Nanobody variants against the chaperone TorD

The starting design was a 122-residue nanobody set against a helical surface and the C-terminal tail of TorD, a cytoplasmic chaperone from Rubrivivax. All structures and binding outcomes here were predicted by computer, not measured.

Target sequence: MSEMQVHNGDEAPTRAALWALLARVVIERPTPQWLDELDTELATVEAGRPLAPQLSGLLVALRKSRRHPGGATVLAVDRTRLLSMVMHGETLSPPCESAALGAAPGGDRVLDVLRSYREAGYEAMAALGAPDHLGNELRFVAHLCRLEGEALAAGDAAAAQRWRAQQLRFLSRHVLAWVPAHCEQLAAKAATGYYAAAAVLIGRACKLALDELDPFTPMIPVAA

Starting nanobody: QVQLQESGGGLVQPGGSLRLSCAASGYTFEYFRMNWVRQAPGEGREWVSGISWDGSSTYYADSVKGRFTIARDNVKNTLYLLMDSLKSDDTAVYYCARRQYQIYDNPYAVYWGQGTQVTVSS

Folding the sequences together gives this model.
């Protein structure tokens, strides 16, 4: 076995950075400062990573937008169209789990999201308008990845495994229930290459996540 | 709620072939890894094969490599196991399976179907 397999536990900080980036792309207003920070982050991505094509596509789209006068303003307008909590009579739901699934905002699905947050000490960003907003759910996955990484650094393998289990549960029950389908709609409705590429990247990251995280290599436990 | 229903089992002679199917509902099938597991009489359960969410990666227990083929149809929400060159020790109940990803008492919990009997006898 290569030494890279010995370092699988060290991947939690890298996963945390990825999910934090995905969350910030949704959360951050596309100001020149944020776009500079994002360009720097994306420029360091290694070509062999699983999402390298999608990350490269986002970087290309970002740089194209930055070269045009008023590019940040065009991005800001598109962000408002796509990521506003207000329904504008289009086929695109508000970017939250309950709206995408036609579930009640105070119903069992949102209550389970809130329970997941409390169990891991995550405080939802109220500014996003809903605890189950795309930005909050992505940011929560990043939070869980950080907790796993911290547990590994402290030598607490049992805690790290519990945080990984929470990542798997939240992805399977909440994120995968709505985010990839919503991202397909976002990509189709986006007026800018930046937000289209962001949607493609987020959707792809979600679809790959369970296979990346599942601790049993490719099998399920039997006779346990 | 997650429902998995296997079919296609039966009695077959050694060297024969069968195709098992598993109809999945109650979740977005195409986003999840799926597995086949079997249980011979008086034995524990044995993992047989797995397939990635999009079908791009397939995995097999050494005991079935080269003889069995796992496949999925994400439009029909159906998992398949094509079994060739069947042997008497392939006799078992075959289950399709998906991990539950529980946190509490059993993080290894699995959704199982009811199973389909495969019997290989001369």
């Amino acid at each position: 076995m290569s030494e890279m397999q010995v370092h699988n536990g060290d991947e939690a900080p890298t996963r945390a950075a990825l999910w934090a980036l995905l969350a910030r792309v949704v959360i951050e207003r596309p100001t020149p400062q944020w776009l500079d920070e994002l360009d720097t982050e994306l420029a360091t991505v290694e070509a062999g990573r699983p999402l390298a094509p999608q990350l490269s596509g986002l970087l290309v789209a970002l740089r194209k937008s930055r070269r045009h006068p008023g590019g940040a303003t065009v991005l800001a307008v598109d962000r408002t169209r796509l990521l506003s909590m207000v329904m504008h009579g289009e086929t695109l739901s508000p970017p939250c789990e309950s709206a995408a699934l036609g579930a009640a905002p105070g119903g069992d699905r949102v209550l389970d999201v809130l329970r997941s947050y409390r169990e891991a000490g995550y405080e939802a960003m109220a500014a996003l308008g809903a605890p189950d907003h795309l930005g909050n759910e992505l940011r929560f996955v990043a939070h869980l990845c950080r907790l796993e990484g911290e547990a590994l650094a402290a030598g607490d393998a049992a805690a790290a495994q519990r945080w990984r289990a929470q990542q798997l549960r939240f992805l399977s029950r909440h994120v995968l229930a709505w985010v990839p389908a919503h991202c397909e709609q976002l990509a189709a409705k986006a007026a800018t290459g930046y937000y289209a590429a962001a949607a493609v990247l987020i959707g792809r990251a979600c679809k790959l996540a369970l296979d990346e995280l599942d601790p049993f290599t490719p099998m399920i436990p039997v006779a346990a | 709620q997650v429902q998995l229903q296997e079919s296609g089992g039966g009695l077959v002679q050694p060297g024969g072939s069968l195709r098992l199917s598993c109809a999945a509902s109650g979740y977005t099938f195409e986003y999840f890894r799926m597995n086949w597991v079997r249980q011979a009489p008086g034995e524990g359960r044995e993992w047989v094969s797995g397939i990635s969410w999009d079908g791009s990666s397939t995995y097999y227990a050494d005991s079935v490599k080269g003889r069995f083929t796992i496949a999925r149809d994400n439009v029909k929400n159906t998992l398949y196991l094509l079994m060739d060159s069947l042997k008497s020790d392939d006799t078992a109940v075959y289950y399709c399976a998906r991990r539950q990803y529980q946190i509490y008492d059993n993080p290894y919990a699995v959704y199982w179907g009811q199973g389909t009997q495969v019997t290989v006898s001369s």

Numbering runs sequentially along each chain, not by an antibody scheme, and residues are the binder's unless marked as the target's. Y31, F32, W53, Y101 and I103 lay against the helices. R33 formed a salt bridge with target D211, and R99 another with target D214. V37, W47, Y108, V110 and W112 covered target P218, I220 and P221 in the tail. Each mutant was made from the best design so far, called the baseline.

The first mutant was G50→Y, at a CDR2 glycine with no stable target contact. Predicted binding deteriorated versus the baseline. No reliable pose emerged to explain why, and glycine stayed.

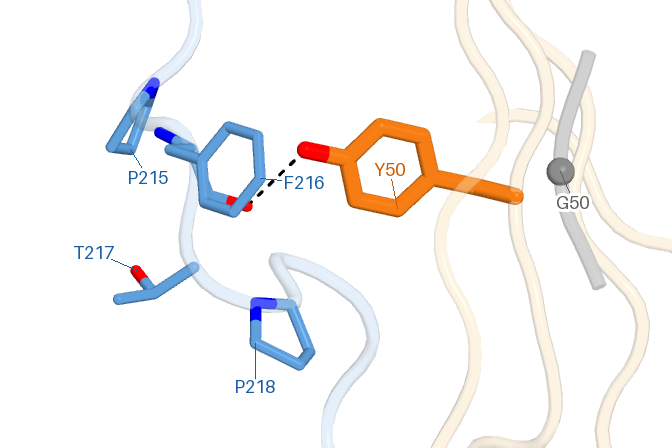
G50→Y near target P215, F216, T217 and P218, with the old residue gray, the new orange and the target blue. In every panel, a dashed line is a polar contact in that particular model; the text goes by what most predictions agree on, which may be fewer bonds.

Y59→F removed the hydroxyl from a CDR2 tyrosine that also lacked a regular partner. Against the baseline, the prediction was better, and F59 was kept. Its ring packed against target F216, suggesting that a less polar side chain suited this aromatic neighbor.

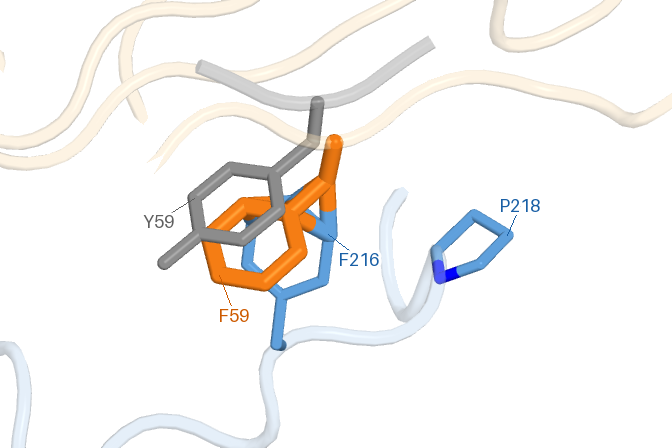
Y59→F beside target F216 and P218.

F59→Y/Y104→P changed that ring on target F216 and a CDR3 tyrosine hydrogen-bonded to target R115 and E119. Introduced into this binder, the pair was a large setback for predicted binding. The pose was uncertain. Proline cannot make those bonds and may have distorted the loop, but its effect was not separated from the reversion.

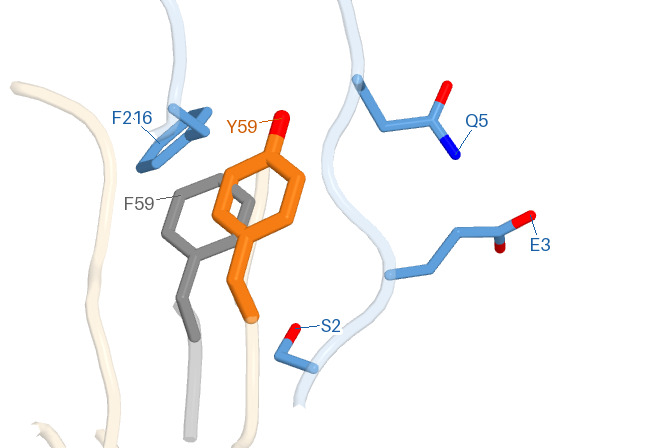
F59→Y with target S2, E3, Q5 and F216.

In R33→N/Y101→R, the old arginine touched target D211, F216 and the nearby backbone, while the tyrosine lay on target L168, S172 and L210 and hydrogen-bonded to D214. Modelled binding deteriorated sharply, leaving no dependable pose. Losing a salt bridge and putting charge against leucines could each have contributed.

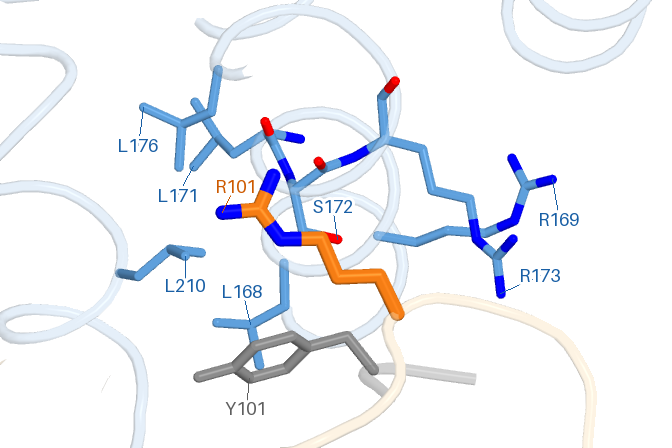
Y101→R laid onto the earlier pose, among target L168, S172 and L210.

G50→Y was tried again, now alongside F59, with the glycine still lacking a steady contact. Against this baseline, the prediction was far worse. The mutant could not be placed reliably, so crowding by the ring remained only a guess.

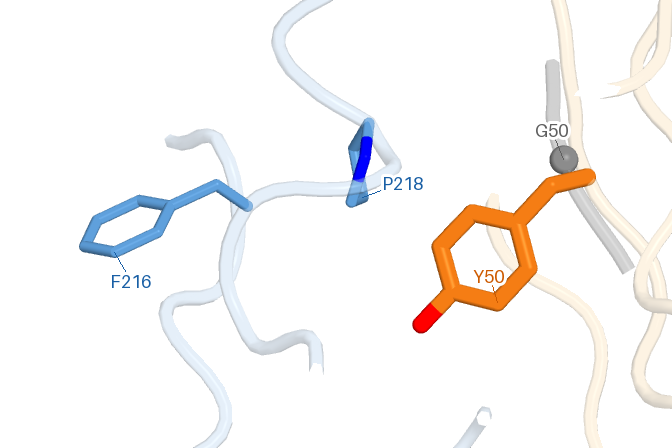
G50→Y beside target F216 and P218.

G50→Y/Q100→N/V110→H changed two residues without stable contacts and a CDR3 valine resting on target I220. Together they were a predicted improvement and became the baseline. Y50 packed against target F216, N100 found no lasting partner, and H110 grazed target P221. Elsewhere, R33 gained a salt bridge to target D214, and Q102 hydrogen-bonded to target R169 as I103 left it. Since Y50 alone had hurt, the CDR3 replacements may have helped accommodate it.

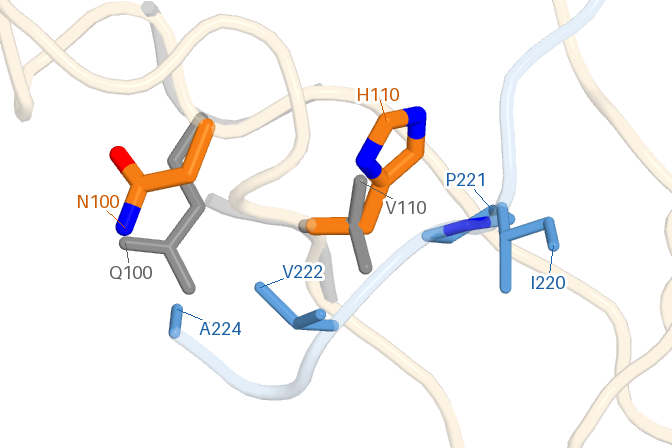
V110→H and Q100→N with target I220, P221, V222 and A224.

In S52→E/R99→H/Y108→M, the serine had brushed target D211, the arginine had paired with target D214, and the tyrosine had rested on target M219. Computed binding fell far below the baseline, with no trustworthy pose. Adding negative charge and removing positive charge near two aspartates was a plausible cause.

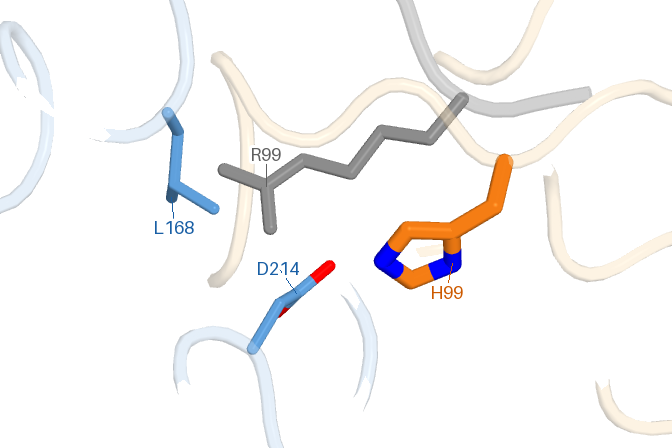
R99→H laid onto the earlier pose, near target L168 and D214.

Y31→F took the hydroxyl from a CDR1 ring lying on target L176, P180 and K207. Relative to the baseline, the prediction was worse. F31 kept the same partners, while T28 gained a hydrogen bond to the target L176 backbone and W53 lost one to target D211. The hydroxyl seemed useful, though the contacts did not show why.

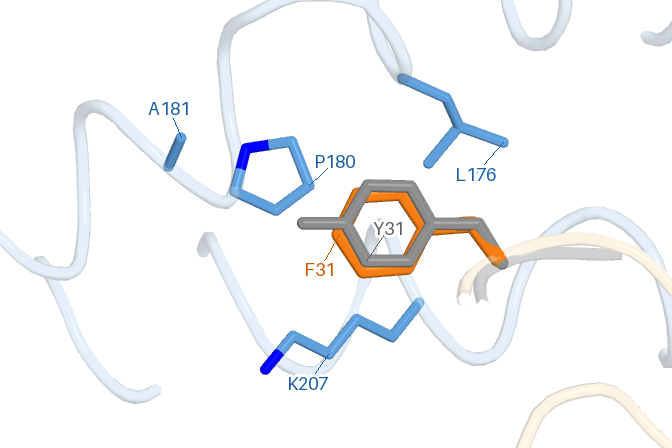
Y31→F against target L176, P180 and K207.

F32→L replaced the neighboring ring, which touched target S172 and L210. In this binder it was a neutral change for predicted binding, and F32 stayed. Leucine only skimmed target L210, but new contacts elsewhere, including Y27 with target R109 and A177, may have compensated.

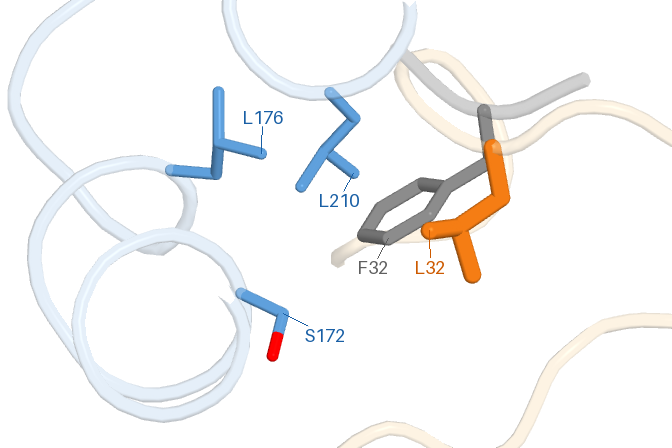
F32→L near target S172, L176 and L210.

Next came F59→Y/Q102→W/Y104→L. F59 by then only brushed target F216, Q102 hydrogen-bonded to target R169 and S172 and touched R173, and Y104 lay on target A165, Q166 and R169. Predicted binding deteriorated greatly, and no pose was convincing. A bulky tryptophan may have disrupted the glutamine's polar contacts, but it was not tested alone.

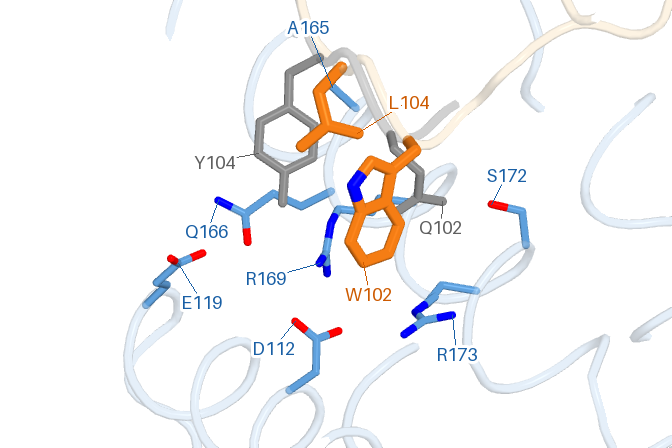
Q102→W and Y104→L with target A165, Q166, R169, S172 and R173.

R99→L/Y101→W/Y104→W changed both CDR3 partners of target D214 and the tyrosine on target A165, Q166 and R169. Against the baseline, the prediction was far worse, with the pose unresolved. Leucine could not keep the salt bridge, and the larger rings may not have fitted.

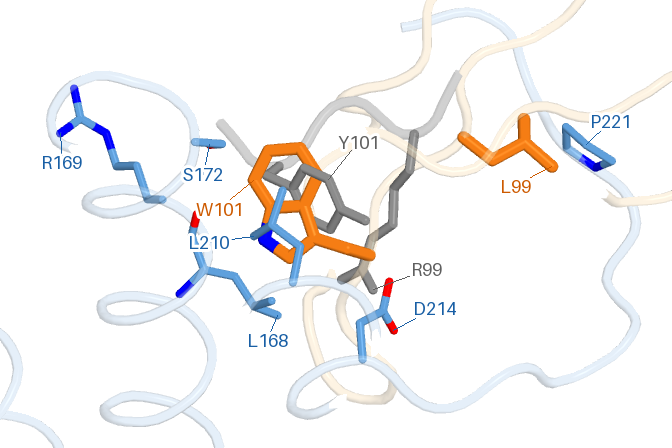
Y101→W and R99→L laid onto the earlier pose, near target L168, S172, L210 and D214.

Y50→V shrank a side chain resting on target F216. Introduced here, it was predicted to be neutral, and Y50 was retained. Valine still reached target F216, suggesting that a modest hydrophobic group sufficed in this background.

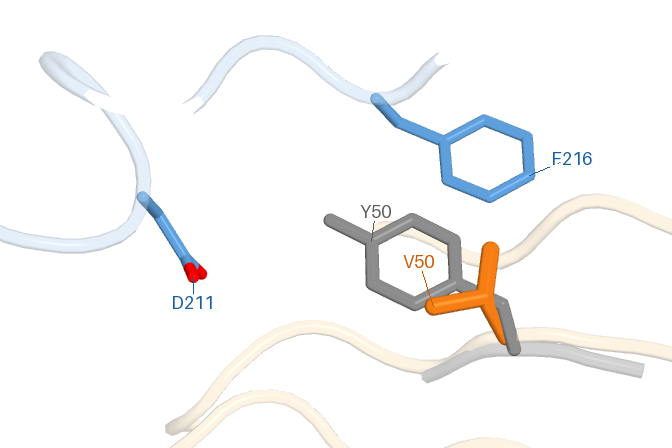
Y50→V with target D211 and F216.

Y31→N/H110→V replaced the ring on target L176, P180 and K207 and the histidine grazing target P221. Modelled binding dropped steeply versus the baseline. The pose shifted: N31 held only target L176, with a backbone hydrogen bond, V110 had no steady partner, and Q102 lost its bonds to target R169 and S172. Loss of the broad ring was a likely contributor.

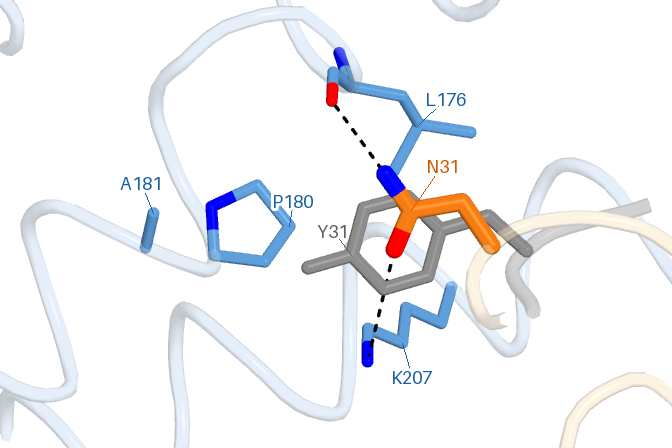
Y31→N near target L176, P180 and K207.

R33→K kept the charge of a CDR1 residue that formed salt bridges and backbone hydrogen bonds with target D211 and D214. Compared with the baseline, the prediction was better, and K33 was carried forward. In a shifted pose, lysine engaged only target D214, while T28 gained a hydrogen bond to the target L176 backbone. The smaller cation may have let the binder seat better despite having fewer partners.

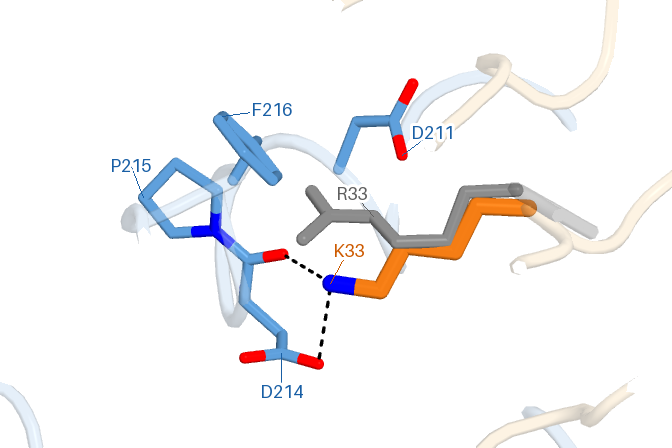
R33→K among target D211, D214, P215 and F216.

Q102→E/Y104→L changed a glutamine touching target R169 and R173 and a tyrosine lying on target Q166 and R169. The pair was an improvement for predicted binding and was kept. E102 formed salt bridges with both arginines, and L104 packed against target A165 and R169. Charge pairing probably helped, though neither replacement was isolated. L104 had also appeared in a much poorer mutant, so its companions evidently mattered.

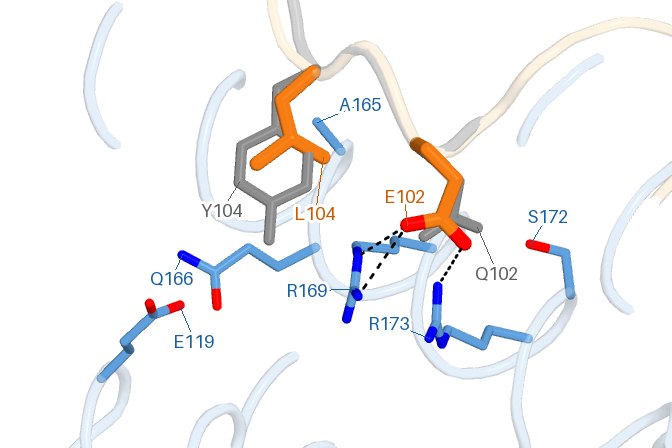
Q102→E and Y104→L beside target A165, Q166, R169 and R173.

Y31→R/Y101→W replaced one tyrosine on target L176, P180 and K207 and another on target L168, S172 and D214. Computed binding deteriorated severely, without a credible pose. Arginine may have been repelled by target K207, and tryptophan lacked the hydroxyl suited to target D214.

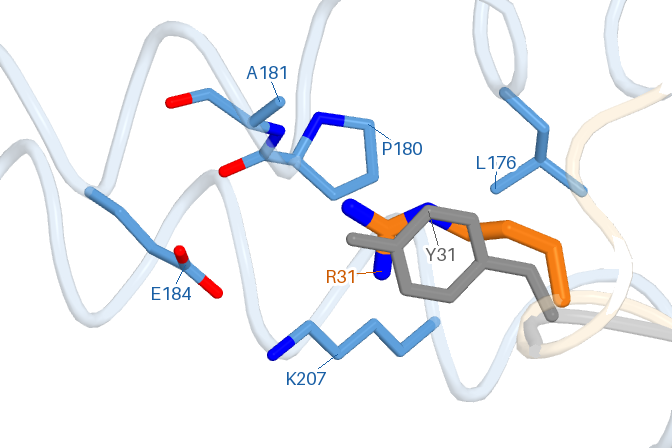
Y31→R laid onto the earlier pose, near target L176, P180 and K207.

Y101→R alone replaced the tyrosine that lay on target L168 and S172 and hydrogen-bonded to D214. Against the baseline, the prediction was far worse. No reliable pose formed, suggesting that a positive charge near the aspartate could not substitute for the ring and its hydroxyl.

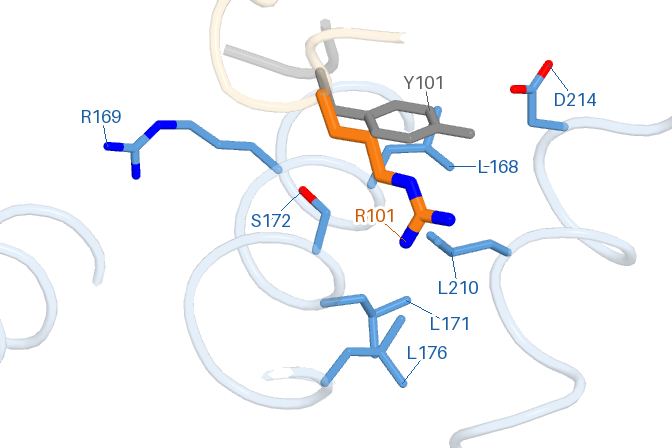
Y101→R laid onto the earlier pose, with target L168, S172, L210 and D214.

The best design carried R33→K/G50→Y/Y59→F/Q100→N/Q102→E/Y104→L/V110→H. It was predicted to bind far better than the start, with a confidently modelled interface.

Final nanobody: QVQLQESGGGLVQPGGSLRLSCAASGYTFEYFKMNWVRQAPGEGREWVSYISWDGSSTFYADSVKGRFTIARDNVKNTLYLLMDSLKSDDTAVYYCARRNYEILDNPYAHYWGQGTQVTVSS

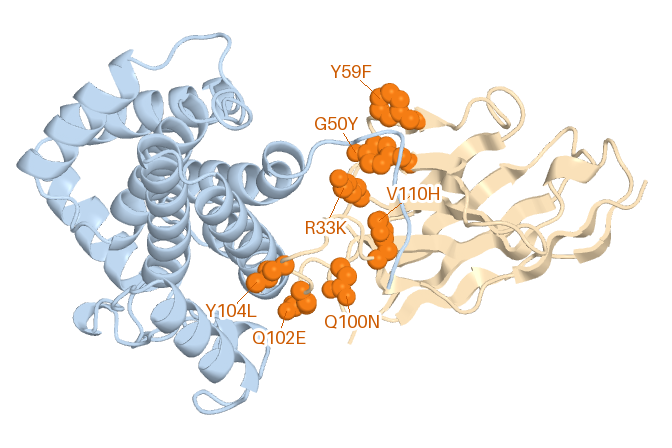
The final complex, with the target pale blue, the binder pale orange and side chains that differ from the start as orange spheres.

On the helices, the predictions favored tyrosine at binder positions 31 and 101, one spanning target L176, P180 and K207, the other covering target L168 and S172 while bonding to D214. They also favored matched charges, with K33 and R99 at target D214 and, introduced together with L104, E102 at target R169 and R173. Along the tail, they favored hydrophobic cover for target F216 from W47, F59 and either tyrosine or valine at 50. Position 32 tolerated leucine as well as phenylalanine.

The predictions argued against replacing Y31 or Y101, and against adding Y50 without the accompanying CDR3 replacements. Less certainly, because these came only in combinations, they disfavored losing the positive charge at 33 or 99, glutamate at 52, tryptophan at 102, and proline or tryptophan at 104.